The binder covered a largely helical surface of a cyclic nucleotide-binding domain-containing protein from unclassified Betaproteobacteria. A long target helix offered nonpolar side chains flanked by arginines and lysines, and the site continued over shorter helices to neighboring strands and loops. All structures and all statements about binding here came from computation, and none from experiment.

Target sequence: MSNGLGQWYSKGHVVVRQGEYGEHIYAVQEGELEVVKERKGGGEIQVAVLRSGDIFGEMAILQKEVRSATVRTLTEARLLTIDKKTFMSRVHEDPSLAFNIVRMMAQRIRSLNAKLGERRARVERRRVERRAGRQRRQGPRRSGQ

Starting binder, a helical miniprotein of 63 residues: MKSLEENLKEKNPEELAYRLFIIFLSTDEEKEKFKKKDPKAYKKEKKFAKELLKKLKKEYPFY

The predicted pose of the binder on its target:
Amino acid sequence: MSNGLGQWYSKGHVVVRQGEYGEHIYAVQEGELEVVKERKGGGEIQVAVLRSGDIFGEMAILQKEVRSATVRTLTEARLLTIDKKTFMSRVHEDPSLAFNIVRMMAQRIRSLNAKLGERRARVERRRVERRAGRQRRQGPRRSGQ
Amino acid sequence: MKSLEENLKEKNPEELAYRLFIIFLSTDEEKEKFKKKDPKAYKKEKKFAKELLKKLKKEYPFY
């Protein structure tokens, strides 16, 4: 990681806003940022914290979509802003960057697998509870759960 | 073709991440070489990668 590359942003700065269109990628040089999503009932939920070495905004390269989350600084942060062409060139020229991207994606797949495992466990527990309840009481129809 | 759920259970996350990388971040030359060599495999891999990415974006945004 190169000292001095990139631009400093104060704490609380919104770098990427959910629902807005953008085509830049950012690399965190120093500091911490949070990734938040709007909840259906209002408010925000923090879904990630980004630190030195992390990259975000790369989905604009892969899909032409609005940003799916807001990225905001938690501390002072130094970010390198990268256009699509430069990002792709660096990915293909720099094995460390390519490896880091693969590692980041693998961590996210691991998190997805964990969430799916928790959901399967909850569903199975509910099935067991319903079966036990039916044994004590003959057969009321399943309500909307 | 194995479902997304089967691949998530059977394959380690690093292998699946590499498959995403090949489809979305390889050079156009490398993707075209893959497509020419085995167009059926390329189509299957592209479909899988898009499905995996869609589910990842829903559960854990990249932005």

Each step was made on the best design so far, called the reference, and compared with it. Residues belong to the binder unless identified as the target's.

## Step 1: Leu20 and Leu53

The first step put phenylalanine in place of Leu20, which touched target Met105 from helix 2, and threonine in place of Leu53, which met target Met59, Leu62 and Gln63 from helix 4. Predicted binding was greatly reduced, and the variant could not be placed reliably. The ring may have crowded the interface, or the small, polar threonine may have left nonpolar surface uncovered.

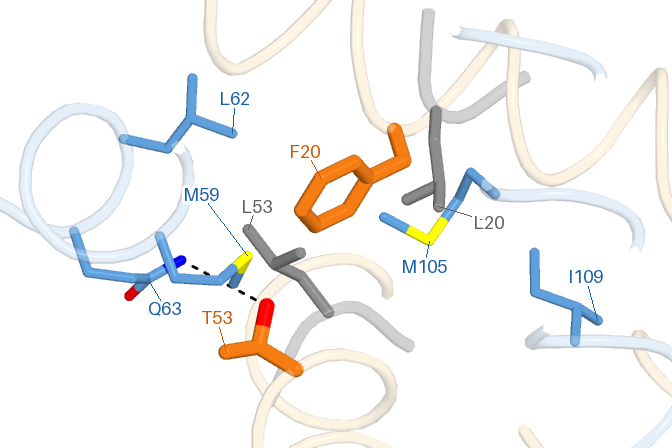
Phenylalanine in place of Leu20 and threonine in place of Leu53, with old side chains gray, new ones orange, and target Met59, Leu62, Gln63 and Met105 blue. In every panel, a dashed line is a polar contact in that particular model; the text follows the consensus of the predictions, so the two can differ.

## Step 2: Phe24 and Glu59

Leucine went in place of Phe24, a helix 2 neighbor of target Leu62, and methionine in place of Glu59, which touched target Leu112 and had a backbone hydrogen bond with target Lys115. The modelled interaction got weaker, leaving no trustworthy pose. Losing either an aromatic surface or an acid beside a basic helix could account for this.

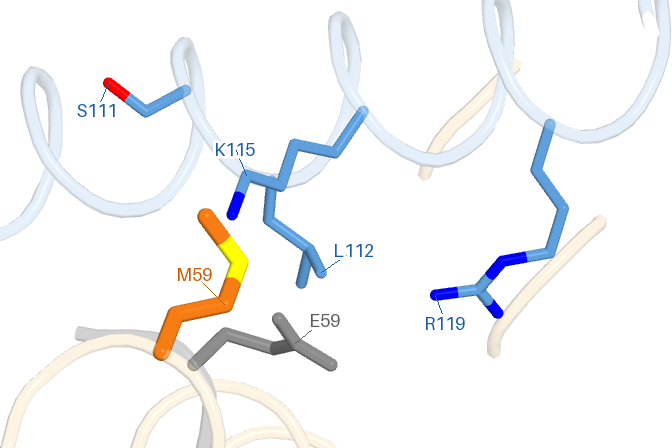
Methionine in place of Glu59, with target Leu112, Lys115 and Arg119.

## Step 3: Glu5 and Phe62

Tryptophan was tried in place of Glu5, the helix 1 salt-bridge partner of target Arg120, with histidine in place of Phe62, a tail residue against target Met59. The calculation strongly disfavored the pair and found no dependable arrangement. Possible causes were the missing charge pair and the more polar tail ring.

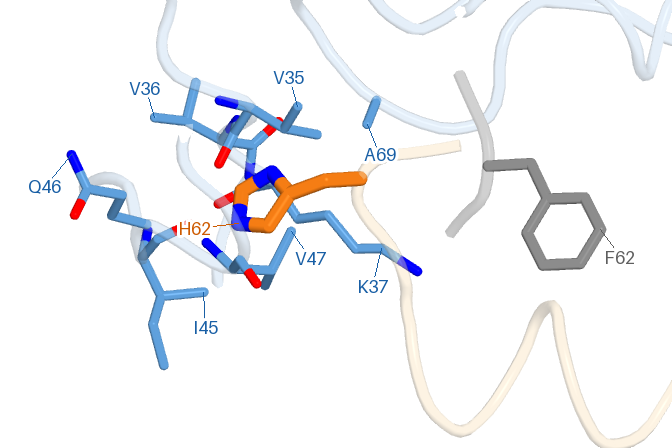
Histidine in place of Phe62, overlaid on the earlier pose, with target Val35, Lys37, Val47 and Ala69.

## Step 4: Leu16 and Phe24

Helix 2 received phenylalanine in place of Leu16 and tyrosine in place of Phe24, where it had touched target Ile109 and Leu62, respectively. The modelled interaction got much weaker, and its geometry was uncertain. Both changes added bulk against aliphatic side chains, perhaps more than would fit.

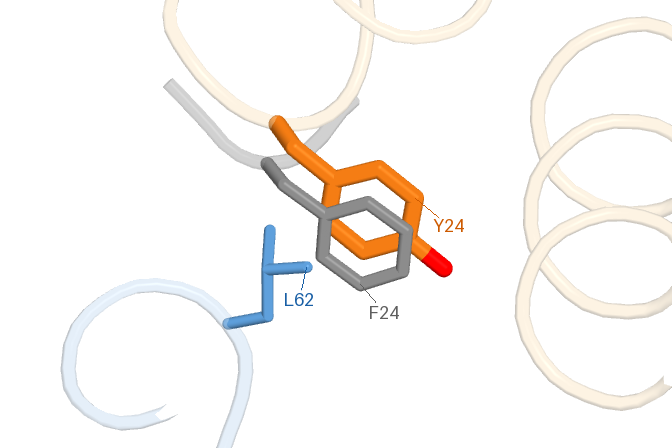
Tyrosine in place of Phe24, with target Leu62.

## Step 5: Glu14 and Phe21

Aspartate went in place of Glu14, which touched target Ala106 and formed a salt bridge with target Arg110. Glutamine went in place of Phe21, which lay against target Val91, Ala98 and Val102. Predicted binding was sharply reduced, with no reliable placement. A shorter acid might miss the arginine, and a polar amide would probably suit the nonpolar patch poorly.

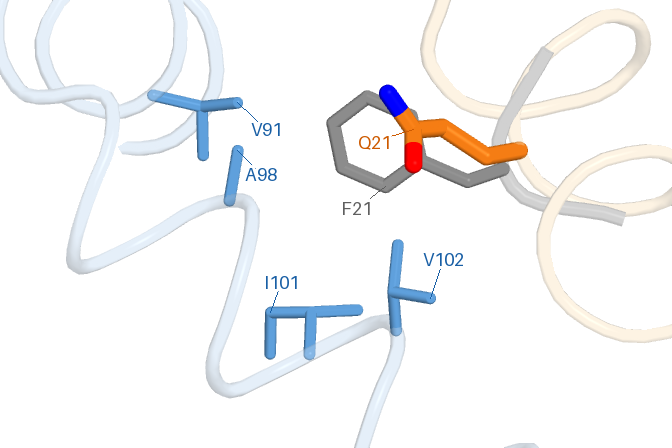
Glutamine in place of Phe21, with target Val91, Ala98, Ile101 and Val102.

## Step 6: Glu14 and Leu52

This step put serine in place of Glu14, the partner of target Arg110, and proline in place of Leu52, which touched target Ile109. It was heavily disfavored by the calculation, and the pose was unresolved. Serine cannot form a salt bridge, and proline, lacking a backbone amide hydrogen, may have disrupted helix 4.

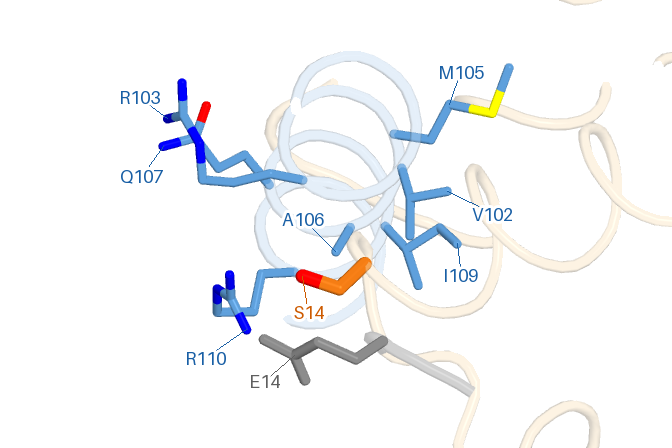
Serine in place of Glu14, overlaid on the earlier pose, with target Ala106 and Arg110.

## Step 7: Tyr18 and Thr27

Valine went in place of Tyr18, which grazed target Val102, and asparagine in place of Thr27, a loop residue against target His92. Predicted binding was essentially unchanged, so the reference stayed. Val18 remained peripheral, while Asn27 kept the histidine contact and added a backbone hydrogen bond to it. Lys57 and Tyr60 also gained hydrogen bonds, without evident benefit.

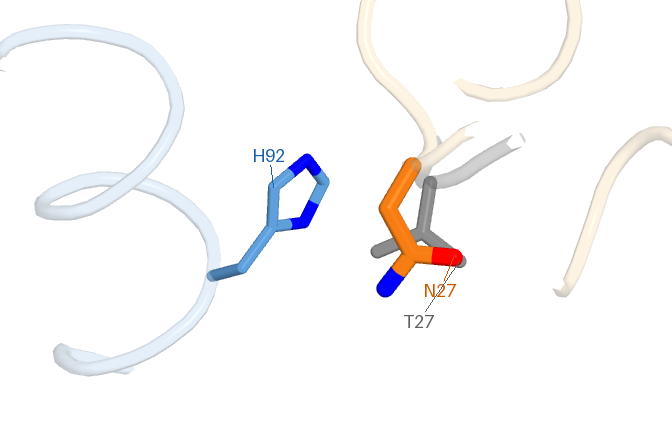
Asparagine in place of Thr27, with target His92.

## Step 8: Phe24 and Ser26

Isoleucine was tried in place of Phe24, beside target Leu62, with alanine in place of Ser26, which only brushed target Met88 and His92. The modelled interaction got far weaker, and no credible pose emerged. A beta-branched residue may have fitted helix 2 poorly, or the following loop may have needed its serine.

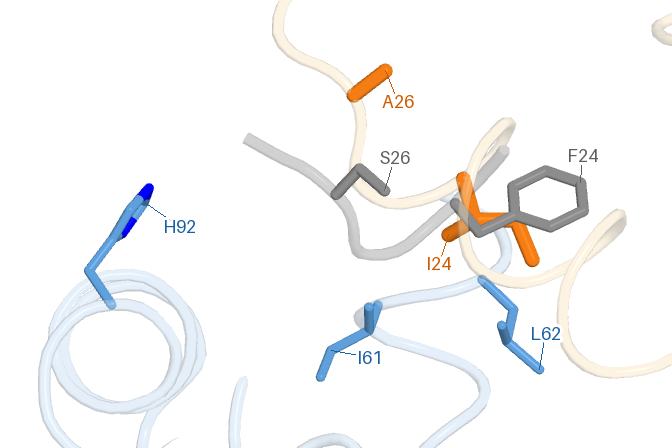
Isoleucine in place of Phe24 and alanine in place of Ser26, with target Ile61, Leu62 and His92.

## Step 9: Leu8 and Thr27

Valine went in place of Leu8, which met target Leu112 and Asn113 from helix 1, and asparagine again in place of Thr27, beside target His92. Predicted binding was reduced, and the new contacts were uncertain. Step 7 had tolerated the asparagine, which cast suspicion on the shorter valine, though it was never tested alone.

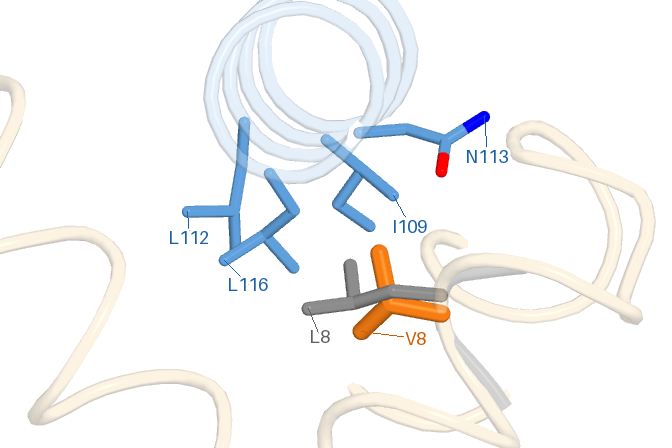
Valine in place of Leu8, with target Leu112, Asn113 and Leu116.

## Step 10: Lys57 and Tyr60

Arginine went in place of Lys57, the helix 4 salt-bridge partner of target Glu65, and phenylalanine in place of Tyr60, which skimmed target Val47, Ala48 and Arg108. The modelled interaction got stronger, and this design became the reference.

Arg57 kept the salt bridge, lay against the glutamate and hydrogen-bonded to the backbone of target Val66. Phe60 settled against target Ser111 and Leu112. Arginine's broad guanidinium group can serve several acceptors at once, and a ring without a hydroxyl is easier to bury, so either change could have helped.

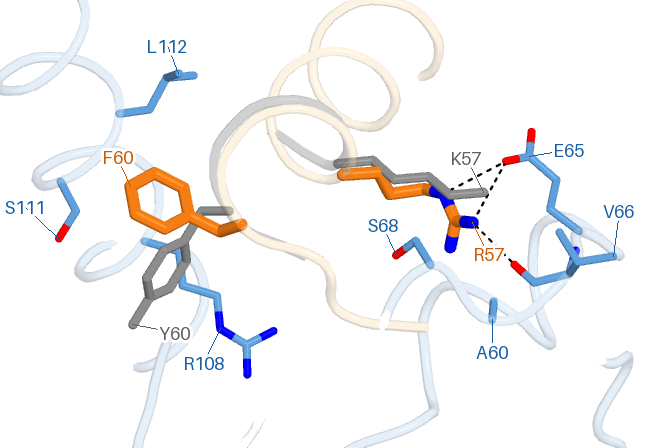
Arginine in place of Lys57 and phenylalanine in place of Tyr60, with target Glu65, Val66, Ser111 and Leu112.

## Step 11: Glu30 and Tyr63

Isoleucine went in place of Glu30, a helix 3 residue without lasting target contact, and leucine in place of the terminal Tyr63, which touched target Phe56 and Val71. Predicted binding was greatly improved, and both changes were carried into the new reference.

Ile30 stayed off the interface. Leu63 lay against target Met59 and Arg108, and its backbone hydrogen-bonded to that of target Glu58, Met59 and Ala60. Next to it, Phe62 gained target Val35 and Ala48, while Leu8 and Phe60 lost target Leu112. The contacts suggested a better-seated tail, although the effects of the two changes were not separated.

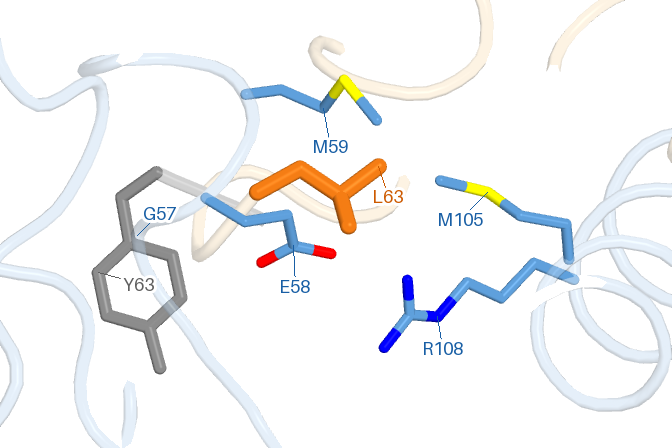
Leucine in place of Tyr63, the old binder overlaid on the new pose, with target Glu58, Met59 and Arg108.

## Step 12: Phe24 and Leu63

Isoleucine was put in place of both Phe24, now against target Gln63, and Leu63, against target Met59 and Arg108. Predicted binding was about the same, and the reference was kept. Ile24 made only glancing contacts, whereas Ile63 preserved the terminal packing and much of the backbone bonding, as might be expected of a leucine isomer. Unlike in step 8, isoleucine at position 24 appeared tolerable in this setting.

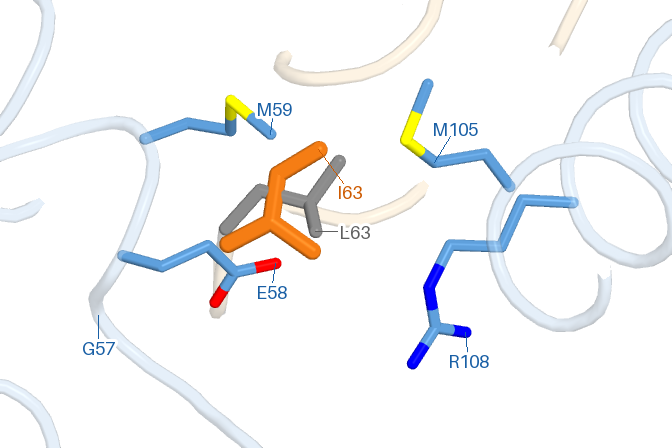
Isoleucine in place of Leu63, with target Glu58, Met59 and Arg108.

## Step 13: Arg57 and Pro61

Threonine went in place of Arg57, which engaged target Ala60, Glu65, Val66 and Ser68, and valine in place of Pro61, which touched target Lys37, Val47, Ser68 and Ala69. The calculation strongly disfavored the result. Thr57 hardly reached the target, and Val61 exchanged the proline's packing for a backbone hydrogen bond with target Arg108. The lost polar network, a less rigid tail, or both were probably responsible.

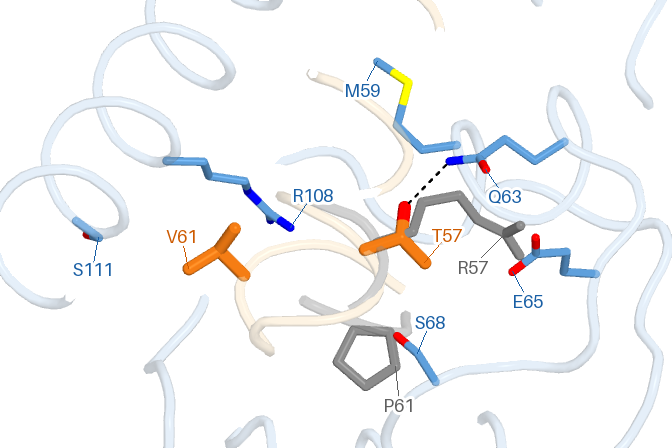
Threonine in place of Arg57 and valine in place of Pro61, the old binder overlaid on the new pose, with target Glu65, Ser68 and Arg108.

## Step 14: Phe21 and Thr27

Arginine was tried in place of Phe21, on target Val91, Ala98 and Val102, with histidine in place of Thr27, beside target His92. Predicted binding was severely reduced, and the binder had no well-defined position. As in step 5, a polar residue facing the nonpolar patch was a plausible cause, though each time a second change came with it.

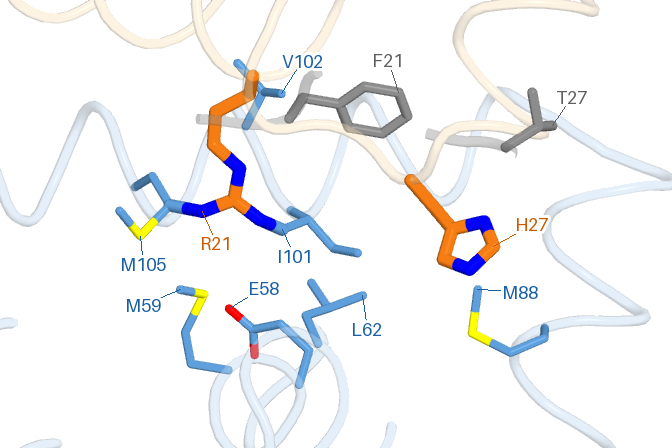
Arginine in place of Phe21 and histidine in place of Thr27, with target Leu62, Met88, Val102 and Met105.

## Step 15: Leu52 and Glu59

Helix 4 received methionine in place of Leu52, now only grazing target Ile109 and Leu112, and lysine in place of Glu59, now forming salt bridges with target Lys115 and Arg119. The modelled interaction got much weaker, without a reliable pose. Reversing the charge probably introduced repulsion, although the methionine may also have mattered.

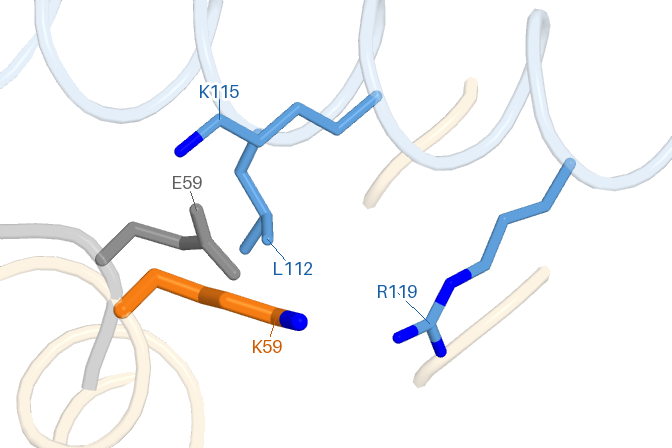
Lysine in place of Glu59, with target Leu112, Lys115 and Arg119.

## Step 16: Leu8 and Tyr18

Tyrosine went in place of Leu8, which had a backbone hydrogen bond with target Asn113, and aspartate in place of Tyr18, at the edge of target Val102. The pair was disfavored by the calculation. Tyr8 lost that bond and merely brushed target Leu116, Asp18 stayed peripheral, and Leu63 lost its backbone bond to target Ala60. These losses, or aspartate's low helix propensity, might explain the decline.

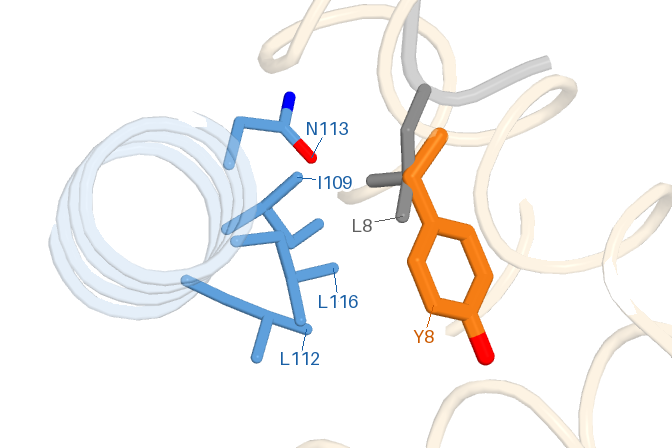
Tyrosine in place of Leu8, with target Leu112, Asn113 and Leu116.

## Step 17: Phe62 and Leu63

Tryptophan went in place of Phe62, which sat among target Val35, Ala48, Leu50, Phe56 and Arg108, and tyrosine in place of Leu63, against target Met59 and Arg108. Predicted binding was greatly reduced. Trp62 lost the arginine contact, but Tyr63 kept the terminal packing and backbone bonds, even adding one to target Gly57. The contacts did not explain so large a drop, though the bigger rings may have caused strain.

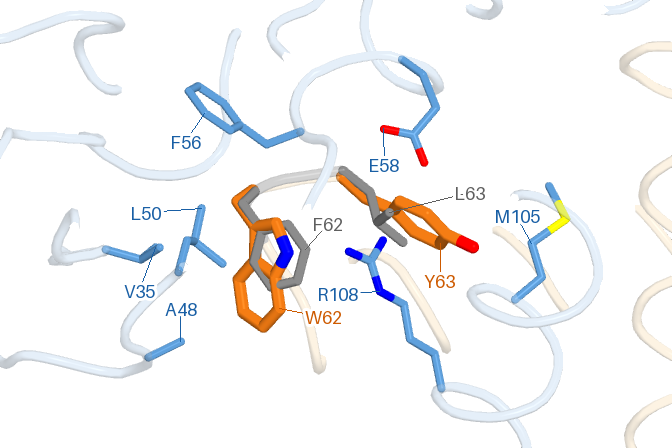
Tryptophan in place of Phe62 and tyrosine in place of Leu63, with target Val35, Leu50, Phe56 and Arg108.

## Step 18: Arg57 and Leu63

Lysine went in place of Arg57, bonded to target Glu65, Val66 and Ser68, and histidine in place of Leu63, bonded to the backbone of target Glu58 through Ala60. The modelled interaction got far weaker. Lys57 kept the salt bridge but hydrogen-bonded to target Gln63 instead of target Val66 and Ser68. His63 traded the terminal backbone bonds for one to target Ser68. The charge pair alone apparently could not hold this region in position.

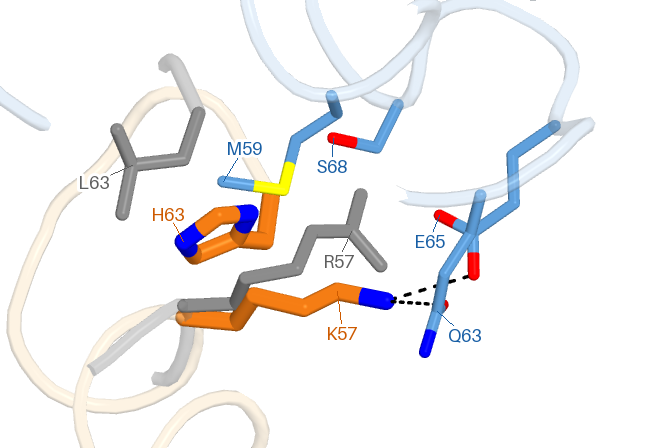
Lysine in place of Arg57 and histidine in place of Leu63, the old binder overlaid on the new pose, with target Met59, Gln63, Glu65 and Ser68.

## Step 19: Phe60 and Phe62

Aspartate went in place of Phe60, against target Arg108 and Ser111, and tyrosine in place of Phe62, in the pocket around target Val35 and Phe56. The calculation strongly disfavored this design. Asp60 still touched target Arg108, without a salt bridge, and made a backbone hydrogen bond with target Lys37. Tyr62 lost target Phe56 and a backbone bond to target Gly57. Added polarity at either position may have unseated the tail.

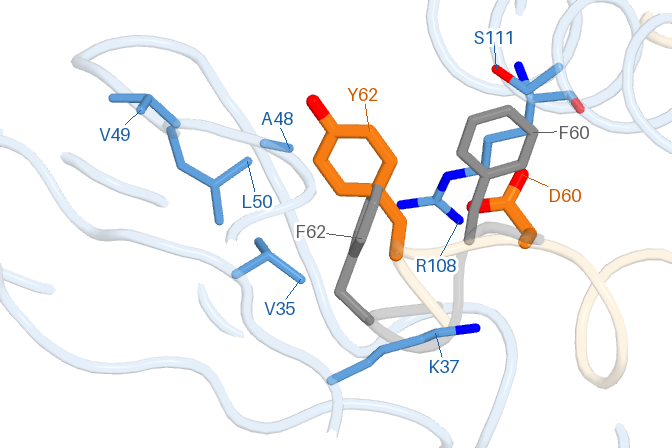
Aspartate in place of Phe60 and tyrosine in place of Phe62, with target Val35, Lys37, Leu50 and Arg108.

## The design and its interface

The best design came from step 11. It carried isoleucine in place of Glu30, arginine in place of Lys57, phenylalanine in place of Tyr60 and leucine in place of Tyr63.

Final sequence: MKSLEENLKEKNPEELAYRLFIIFLSTDEIKEKFKKKDPKAYKKEKKFAKELLKKLRKEFPFL

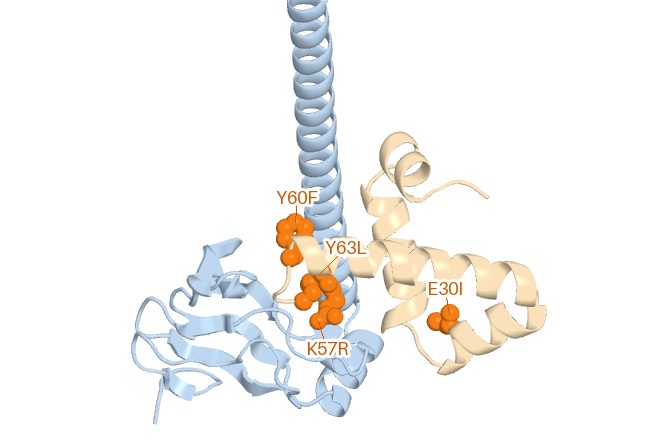
The whole final complex, with the target pale blue, the binder pale orange and side chains that differ from the start as orange spheres.

Because changes came in pairs, preferences at single positions remained inferences. Along the helices, the predictions favored a nonpolar face: Pro13, Leu16, Ala17 and Leu56 against the long target helix, Phe21 on target Val91, Ala98 and Val102, and Leu25 and Leu53 on the shorter helices. Around it they favored complementary charges, with Glu14 facing target Arg110, Glu59 facing target Lys115 and Arg119, and Arg57 reaching target Glu65 and its loop.

In the tail, they favored Phe60, Pro61, Phe62 in the nonpolar pocket on the target's strands, and leucine or isoleucine at position 63 with its backbone bonded to the target's. Designs were disfavored when they included polar residues at position 21, larger or more polar tail rings, a shorter side chain at 57, a positive charge at 59, or proline within helix 4.